# Mutating a minibinder against a 6-phosphogluconate dehydrogenase domain protein

The target is a 6-phosphogluconate dehydrogenase NADP-binding domain-containing protein from leotiomyceta.

Target sequence: MGLGMSLNLQKYFQANGLPPLRYSNRTISKGDALHDMGAGPEEFGALVQKSDVIFTMISTDDVLVDLLKKAAAMEISLNGKIFVDTSTLHPDTSEWAAKHLSGHGATFIAAPVFGASPVAAAGKLIFAVAGPAAAVTTVRPLIINIMGRCIIDMGEDVRKSSLLKISG

Starting binder sequence: SDLEKLRRIIELAEEMVENGLDEEKMEEMFQLFRELAKSGEEDIKLEMVLPDDDDDDGESVIKIFMQFDKNGNLQKFYIYSRN

In silico complex, binder last:
């Protein structure tokens, strides 16, 4: 899932002469295809420091919580950064993430995806997004027609997107 | 329920993303969004990019944006086909 999205985003960056995608992965071998396409591996803290928009695809709610706590603990400004989580989260976790990041001047978008790994590789995922409207407008061009073909905008309540995903 | 309507909208979107615009599926999607807006979910909106089945050169897509107000009236609707 996350590899397919990342490869499509890196293809877009390369085709449009943009700087390479920065990625962080716990398993180095999972990043080999991204590296071969020109994306750059980064330690998580450095990735966050250097990036304005950070996409996450994680295995459990606790992993996201740990990553966002680490980001806040780095004693660097998160002001203006947008975190977009594409995982399956409990609505309470999404609400926590939104409040946590807002308290540090950043923004959280809950953006769970629908489709299997072949759909992700084809860039045909459906995204159900929720978060502050300005942030959603900012990240929409990185999603539509790159990683997905449809955005269902659930409004500003991040719990709604997470609830929709876990209800299915 | 609202969640059941949303799951059906996702299914319709997946089918049209793969197979292109289908008038019956679009009509069902319109009715589902209209019902969601009337039930208090007027903030829910859709943006979708579909293949254009009639385009021989492969560069055209159909871009759709859809939003209804709380009374169920179509507030915004855009279809754009690039040739």
């Amino acid at each position: 899932m996350g590899l397919g999205m990342s490869l499509n985003l890196q293809k877009y960056f390369q085709a449009n002469g943009l700087p390479p995608l920065r990625y962080s992965n716990r398993t180095i071998s999972k990043g080999d295809a991204l590296h071969d396409m020109g994306a750059g591996p980064e330690e998580f803290g450095a990735l966050v420091q250097k990036s304005d928009v950070i996409f996450t695809m994680i295995s459990t709610d606790d992993v996201l919580v740990d990553l966002l706590k680490k980001a806040a603990a780095m004693e660097i400004s998160l002001n203006g950064k947008i975190f977009v989580d594409t995982s399956t989260l409990h609505p309470d976790t999404s609400e926590w993430a939104a409040k946590h990041l807002s308290g540090h001047g950043a923004t959280f978008i809950a953006a769970p995806v629908f489709g299997a790994s072949p759909v992700a590789a084809a860039g045909k995922l459906i995204f159900a997004v929720a978060g502050p409207a300005a942030a959603v407008t900012t990240v929409r061009p990185l999603i539509i027609n790159i990683m997905g073909r449809c955005i269902i905008d659930m409004g500003e309540d991040v719990r709604k997107s997470s609830l929709l995903k876990i209800s299915g | 329920s609202d969640l059941e309507k949303l799951r059906r909208i996702i299914e319709l979107a997946e089918e049209m993303v793969e197979n292109g615009l289908d008038e019956e599926k679009m009509e069902e999607m319109f009715q589902l969004f209209r019902e969601l807006a009337k039930s208090g979910e007027e903030d829910i909106k859709l943006e979708m990019v579909l293949p254009d089945d009639d385009d021989d050169d492969g560069e055209s897509v159909i871009k759709i944006f859809m939003q209804f107000d709380k009374n169920g009236n179509l507030q915004k609707f855009y279809i754009y086909s690039r040739n």

Every structure and binding effect here is a computer prediction, with nothing measured in the laboratory.

## The first helix and the first strand

The starting binder is our reference. In its first helix, Arg7 hydrogen-bonds to target Ser167, while Asp43, in a loop, grazes target Asp153 and Gly155. Does mutating arginine 7 to serine and aspartate 43 to phenylalanine strengthen or weaken the complex?

Result: It greatly weakens the predicted complex. Ser7 only brushes target Leu164 and Gly168, and Phe43 finds no steady partner. Binder Leu3 and Ile44 lose packing, and Lys45 loses its salt bridge to target Asp153, so the damage seems to spread beyond the mutated sites.

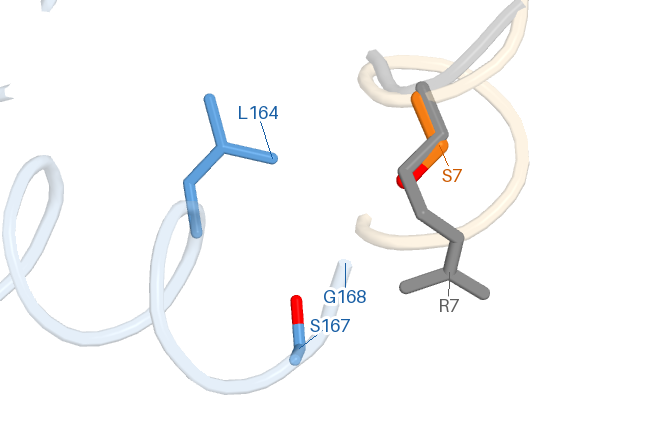
Arginine 7 to serine beside target Leu164, Ser167 and Gly168, with the old side chain gray, the new one orange and target residues blue. Here and below, any dashes link polar atoms that lie close in one sampled model; the text goes by what most predictions agree on, which may be fewer bonds.

On the binder's first strand, Ile44 rests against target Met154, and Leu46 and Met48 against target Cys150. Suppose we mutate isoleucine 44 to asparagine, leucine 46 to tyrosine and methionine 48 to isoleucine. Variant and reference bind about equally: true or false?

Result: False; the variant is predicted to bind far worse. It has no reliable pose, so we cannot read its contacts. Adding polar groups and reshaping this greasy face of the strand may spoil the fit.

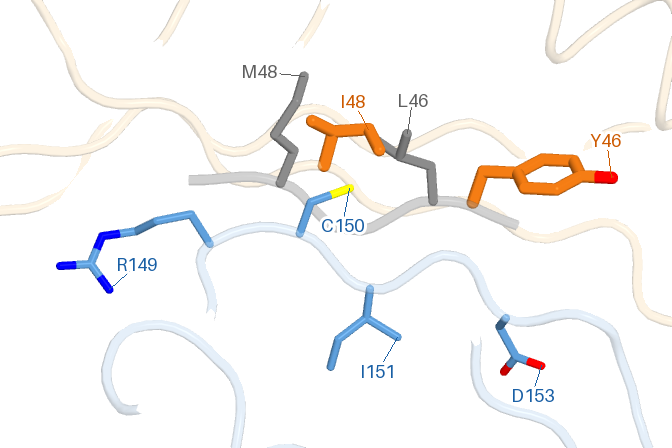
Methionine 48 to isoleucine and leucine 46 to tyrosine, overlaid on the reference pose near target Arg149, Cys150, Ile151 and Asp153.

Now take arginine 7 to phenylalanine, valine 17 to isoleucine and leucine 46 to phenylalanine. The original residues meet the target at Ser167, at Lys124 and Arg149, and at Cys150, respectively. Does binding drop?

Result: Yes, predicted binding drops. Phe7 lies against target Leu164, Ser167 and Gly168, Ile17 adds target Ile126, and Phe46 adds target Ile152. Yet position 7 loses its hydrogen bond, and binder Leu3 and Ile10 lose packing. Larger side chains may gain contacts at their neighbors' expense.

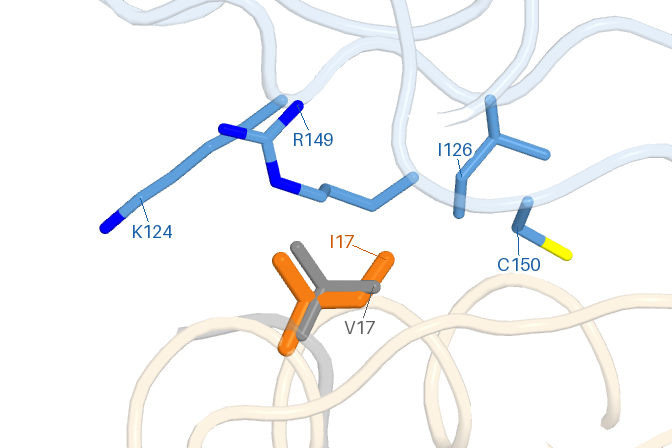
Valine 17 to isoleucine among target Lys124, Ile126, Arg149 and Cys150.

Binder Glu14 leans on target Ile126, Glu41 forms a salt bridge with target Lys160, and Ile44 touches target Met154. How do glutamate 14 to leucine, glutamate 41 to isoleucine and isoleucine 44 to asparagine look for binding?

Result: Very poor; modelled binding deteriorates sharply, and the binder's placement becomes uncertain. The variant gives up a charge pair and a hydrophobic side chain together, and we cannot separate their costs.

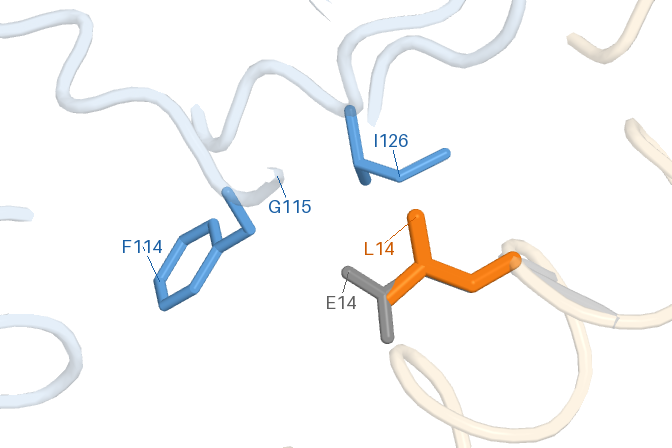
Glutamate 14 to leucine near target Phe114, Gly115 and Ile126.

Consider isoleucine 9 to methionine, isoleucine 44 to asparagine and valine 49 to tyrosine. Ile9 skims target Ile152, and Ile44 meets target Met154. Val49 contacts target Ile144 and Arg149, with a backbone hydrogen bond to the latter. What does this do to binding?

Result: It is predicted to weaken binding severely, leaving no dependable pose. Tyrosine may be too large for position 49, though its two companion mutations keep that a guess.

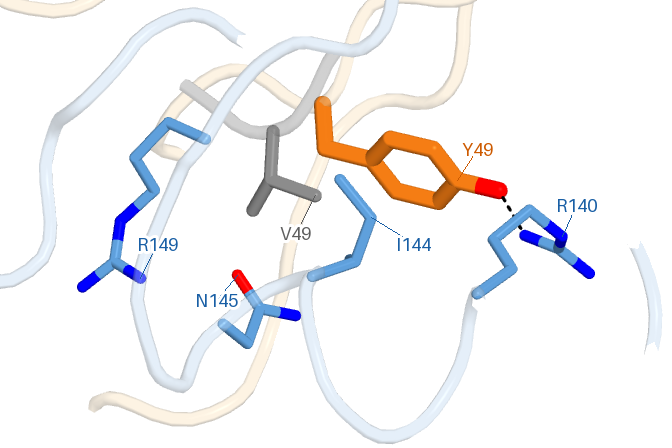
Valine 49 to tyrosine beside target Arg140, Ile144, Asn145 and Arg149.

## The helix face and its strand neighbors

Binder Leu3 sits against target Leu163 and Leu164, while Ile9 hardly reaches target Ile152. Can you work out how leucine 3 to proline and isoleucine 9 to tyrosine affect recognition?

Result: Predicted recognition suffers badly, and no credible pose emerges. Proline cannot donate a backbone hydrogen bond and may disturb the start of the helix, while tyrosine may crowd its surroundings.

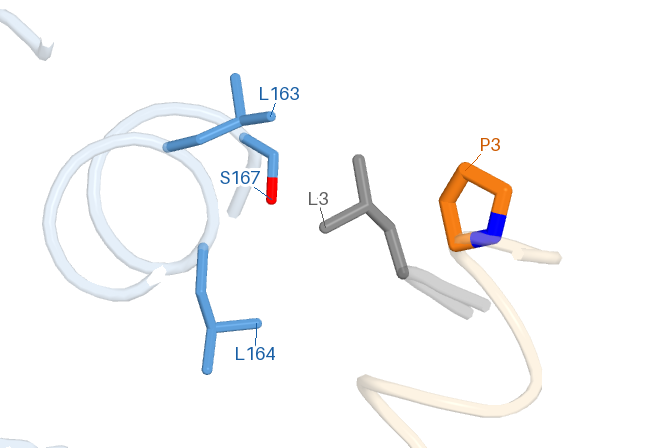
Leucine 3 to proline, overlaid on the reference pose beside target Leu163, Leu164 and Ser167.

Binder Ala13 lightly touches target Ile126 and Cys150, and Ile44 lies on target Met154. Do alanine 13 to leucine and isoleucine 44 to tryptophan strengthen or weaken the complex?

Result: They weaken the modelled complex greatly. Leu13 packs against target Ile126, Cys150 and Ile152, and Trp44 against target Ile152 and Met154, while binder Leu46 shifts from target Cys150 to Ile152. These added contacts do not explain the loss, though overfilling the space between helix and strand is one possibility.

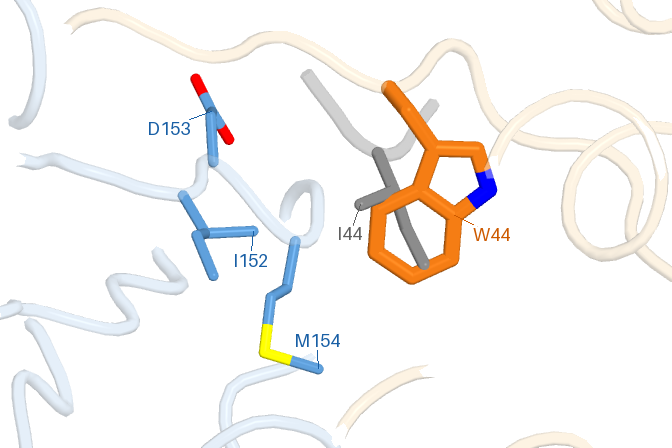
Isoleucine 44 to tryptophan near target Ile152, Asp153 and Met154.

Next come leucine 6 to valine, glutamate 14 to proline and glutamate 47 to tyrosine. Leu6 touches target Met154 and Leu164, and Glu14 target Ile126. Glu47 forms a salt bridge with target Arg140, touches target Ile144 and pairs its backbone with target Ile151. Is it true that variant and reference bind about equally?

Result: False; computed binding is far worse. Val6 no longer reaches target Met154, and binder Arg7 loses its hydrogen bond. Tyr47 keeps the backbone pairing but trades the salt bridge for a hydrogen bond. Pro14 still touches target Ile126, yet probably strains the helix.

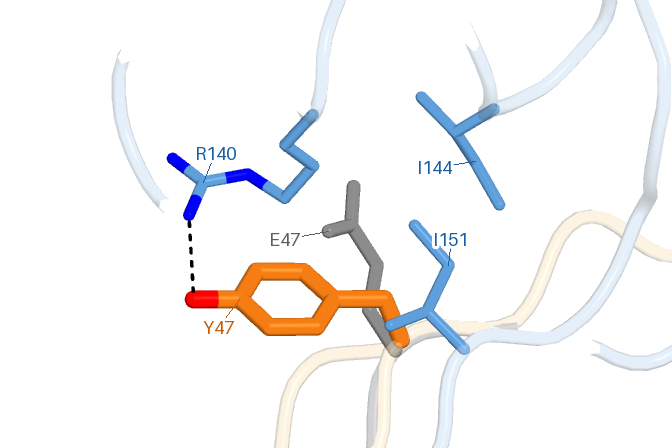
Glutamate 47 to tyrosine beside target Arg140, Ile144 and Ile151.

Judge leucine 6 to tryptophan together with valine 17 to isoleucine. Leu6 lies on target Met154 and Leu164, and Val17 on target Lys124 and Arg149. Does binding drop?

Result: No, predicted binding climbs, and this variant becomes the reference. Trp6 extends to target Ile152 and Ile17 to target Ile126, each keeping its earlier partners. Binder Glu42 also gains a hydrogen bond to the backbone of target Glu156. Broader hydrophobic coverage plausibly outweighs the loss of salt bridges from binder Glu41 and Lys45. Ile17 also appeared in a poorer variant, so neither mutation earns the credit alone.

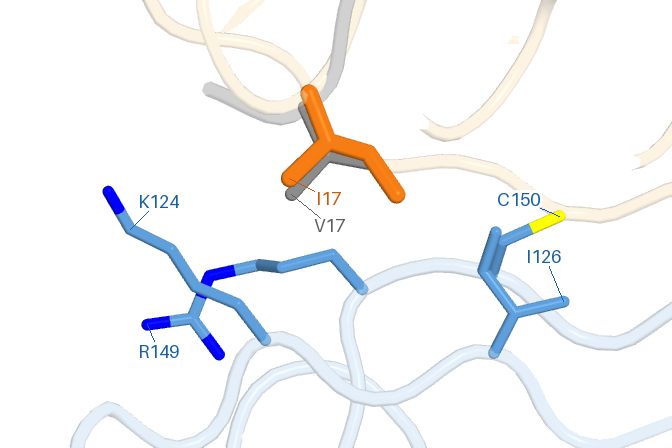
Valine 17 to isoleucine beside target Lys124, Ile126, Arg149 and Cys150.

## The strand pairing and the adjoining loop

In this reference, Ile44 contacts target Met154, Met48 target Cys150, and Val49 target Ile144, Asn145 and Arg149. How do isoleucine 44 to leucine, methionine 48 to alanine and valine 49 to alanine look for binding?

Result: Very poor; predicted binding falls steeply. Leu44 and Ala48 keep their partners. Ala49 retains its backbone hydrogen bond but packs only against target Asn145. Backbone pairing seems insufficient without side chains to fill the space around it, and alanine also favors strands less than valine does.

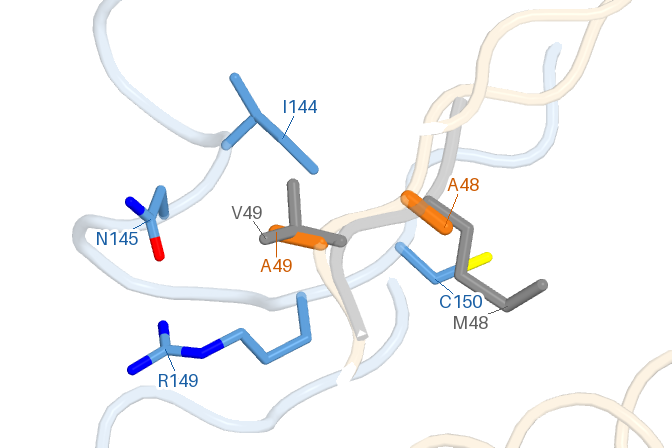
Valine 49 to alanine and methionine 48 to alanine near target Ile144, Asn145, Arg149 and Cys150.

Binder Arg7 still hydrogen-bonds to target Ser167. Phe33, in the second helix, grazes target Ile152, and loop residue Glu42 meets target Gly155 and Glu156. What do arginine 7 to tyrosine, phenylalanine 33 to methionine and glutamate 42 to threonine do to binding?

Result: They strengthen predicted binding, and all three carry into a new reference. Tyr7 packs against target Phe114, Leu164 and Gly168 and hydrogen-bonds to the backbone of the latter two. Met33 has no steady target contact, and Thr42 only faint ones. Tyrosine is the likeliest contributor, since its hydroxyl can bond where the earlier phenylalanine could not, but no variant isolates it.

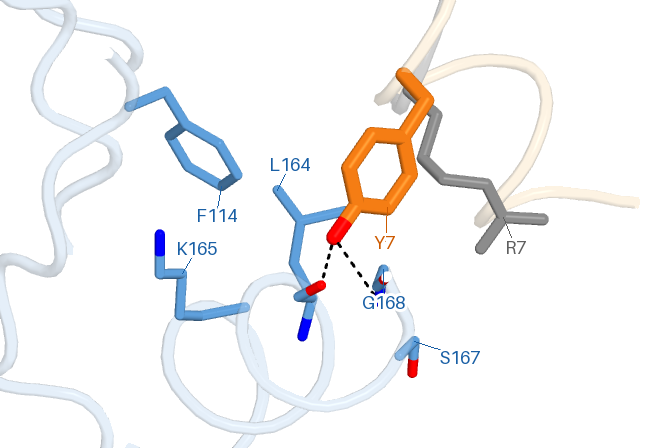
Arginine 7 to tyrosine among target Phe114, Leu164, Lys165, Ser167 and Gly168.

Binder Trp6 spans target Ile152, Met154 and Leu164, Ile44 touches target Met154, and Glu47 pairs with target Arg140. How might tryptophan 6 to isoleucine, isoleucine 44 to tyrosine and glutamate 47 to tyrosine affect recognition?

Result: Modelled recognition suffers greatly. Ile6 falls short of target Ile152, Tyr44 gains no new partner, and Tyr47 again replaces the salt bridge with a hydrogen bond. Both variants with Tyr47 also shrink position 6, so either change could be costly.

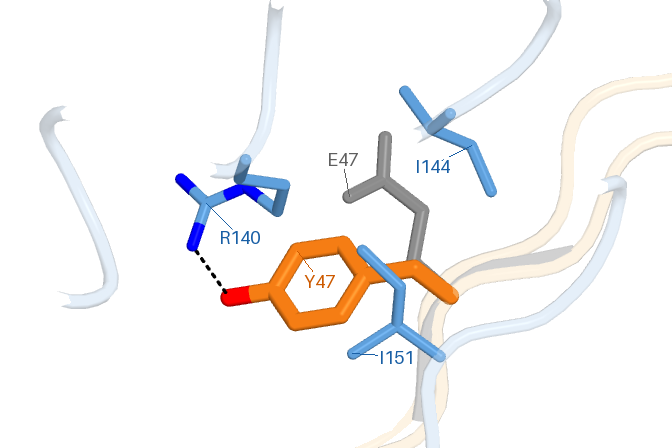
Glutamate 47 to tyrosine near target Arg140, Ile144 and Ile151.

## Along the strand and around the interface's edge

Binder Val49 nestles against target Ile144, Asn145 and Arg149, while Phe68, on the second strand, has no lasting target contact. Do valine 49 to isoleucine and phenylalanine 68 to tryptophan strengthen or weaken the complex?

Result: Neither, in the prediction, so the reference stays. Ile49 reproduces valine's contacts, including the backbone hydrogen bond, and Trp68 remains uninvolved. Isoleucine shares valine's branched, strand-friendly shape, which probably explains the tolerance.

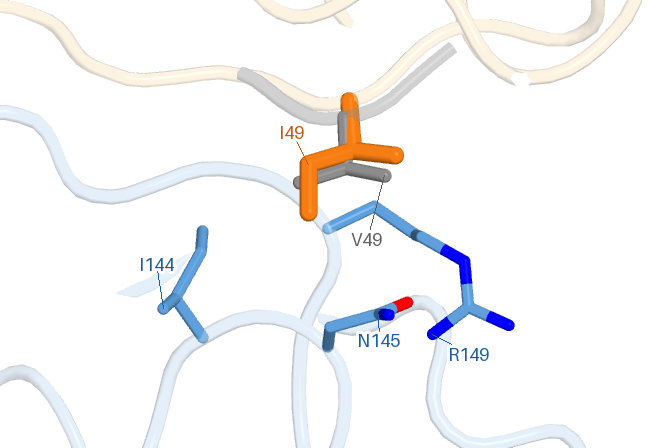
Valine 49 to isoleucine beside target Ile144, Asn145 and Arg149.

Now pair valine 49 to isoleucine, at that same site, with glutamate 4 to alanine, a helix position without a steady target partner. Variant and reference bind about equally: true or false?

Result: True, they are predicted to bind about equally, and neither mutation is kept. Ala4 makes no steady contact, and Ile49 again matches valine. The extra carbon appears to fit without buying anything.

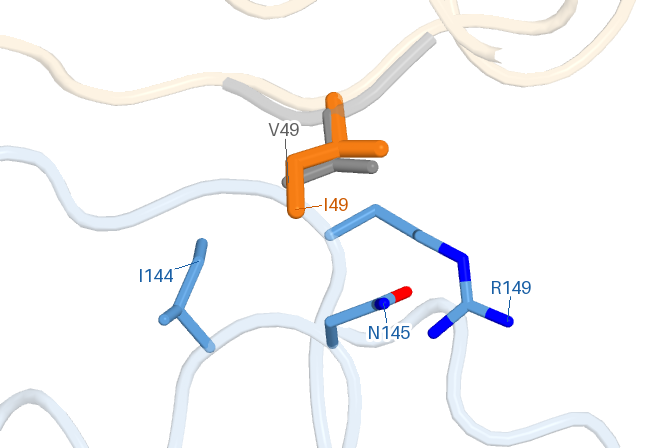
Valine 49 to isoleucine, with target Ile144, Asn145 and Arg149 around it.

Binder Glu18 forms a salt bridge with target Lys124, Thr42 skims target Met154, Gly155 and Lys160, and Met48 lies on target Cys150. With glutamate 18 to tyrosine, threonine 42 to glutamate and methionine 48 to arginine, does binding drop?

Result: Yes, predicted binding drops sharply, with no trustworthy pose. Earlier references accommodated Glu42, so suspicion falls on removing the charge pair and on putting arginine at a hydrophobic contact near the positively charged target Arg149.

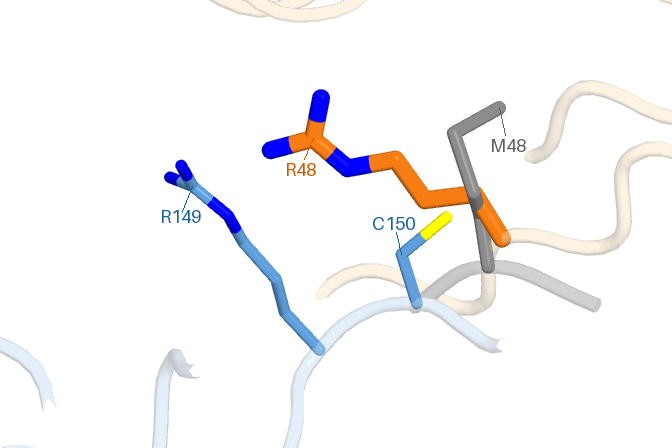
Methionine 48 to arginine near target Arg149 and Cys150.

Binder Leu3 touches target Leu164 and Ser167, Ile44 meets target Met154, and Lys45 lies against target Asp153, their backbones hydrogen-bonded. How do leucine 3 to valine, isoleucine 44 to asparagine and lysine 45 to phenylalanine look for binding?

Result: Unremarkable; predicted binding is about unchanged, and the reference stands. Val3 and Asn44 make only glancing contact, but Phe45 keeps the backbone bond and spreads over target Val136, Arg140, Ile151 and Asp153. Gains may offset losses. Asn44, present in three much poorer variants, is evidently tolerable in this setting.

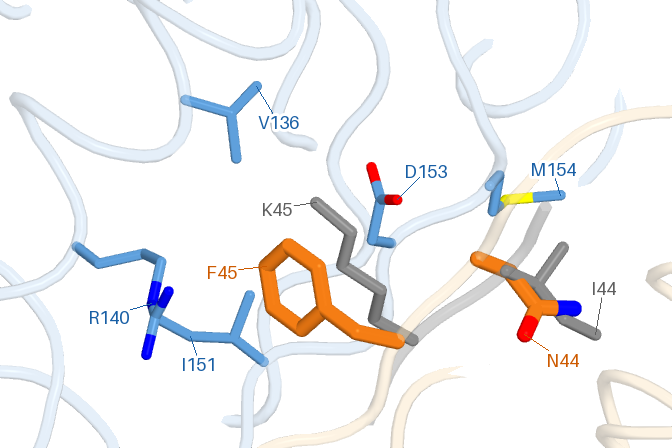
Lysine 45 to phenylalanine and isoleucine 44 to asparagine near target Val136, Arg140, Ile151, Asp153 and Met154.

Binder Ala13 just reaches target Ile126 and Cys150, Leu46 rests on target Cys150 and Ile152, and Met48 on target Cys150. What do alanine 13 to isoleucine, leucine 46 to tyrosine and methionine 48 to glutamine do to binding?

Result: They weaken computed binding drastically, and the pose becomes unreliable. All three positions face target Cys150, so added bulk and polarity may disrupt one closely fitted hydrophobic cluster.

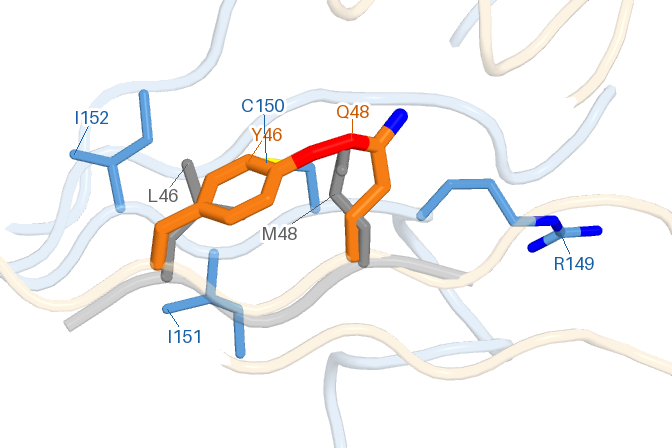
Leucine 46 to tyrosine and methionine 48 to glutamine near target Arg149, Cys150, Ile151 and Ile152.

## What the target favors

The best design is the reference carrying Trp6, Tyr7, Ile17, Met33 and Thr42. It is predicted to bind better than the starting binder, with a confidently modelled interface.

Final binder sequence: SDLEKWYRIIELAEEMIENGLDEEKMEEMFQLMRELAKSGETDIKLEMVLPDDDDDDGESVIKIFMQFDKNGNLQKFYIYSRN

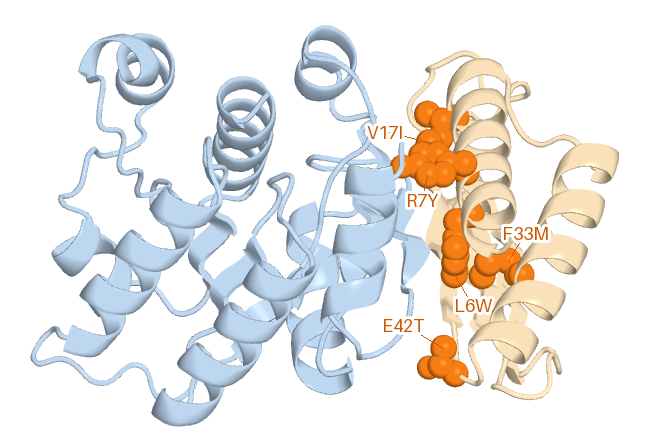
The final complex, with the target pale blue, the binder pale orange and side chains that differ from the start as orange spheres.

The predictions favor a binder strand whose positions 45, 47 and 49 pair through their backbones with target Asp153, Ile151 and Arg149. They favor leucine at 46 and methionine at 48 over target Cys150, glutamate at 47 facing target Arg140, and valine or isoleucine at 49. Positions 44 and 45 allow some exchange, at least when mutated together.

On the binder's helix, they favor a large aromatic at 6 across target Ile152, Met154 and Leu164, and a tyrosine at 7 that both packs and hydrogen-bonds to the target backbone. Binder Ile10 meets target Phe114, Glu14 and Ile17 cover target Ile126, and Glu18 pairs with target Lys124.

The predictions argue against helix prolines, extra bulk at binder position 13, aromatics at 46, small side chains at 6, 7 or 49, and polar replacements at 48. Each appeared only alongside other mutations, so these warnings rest on combinations.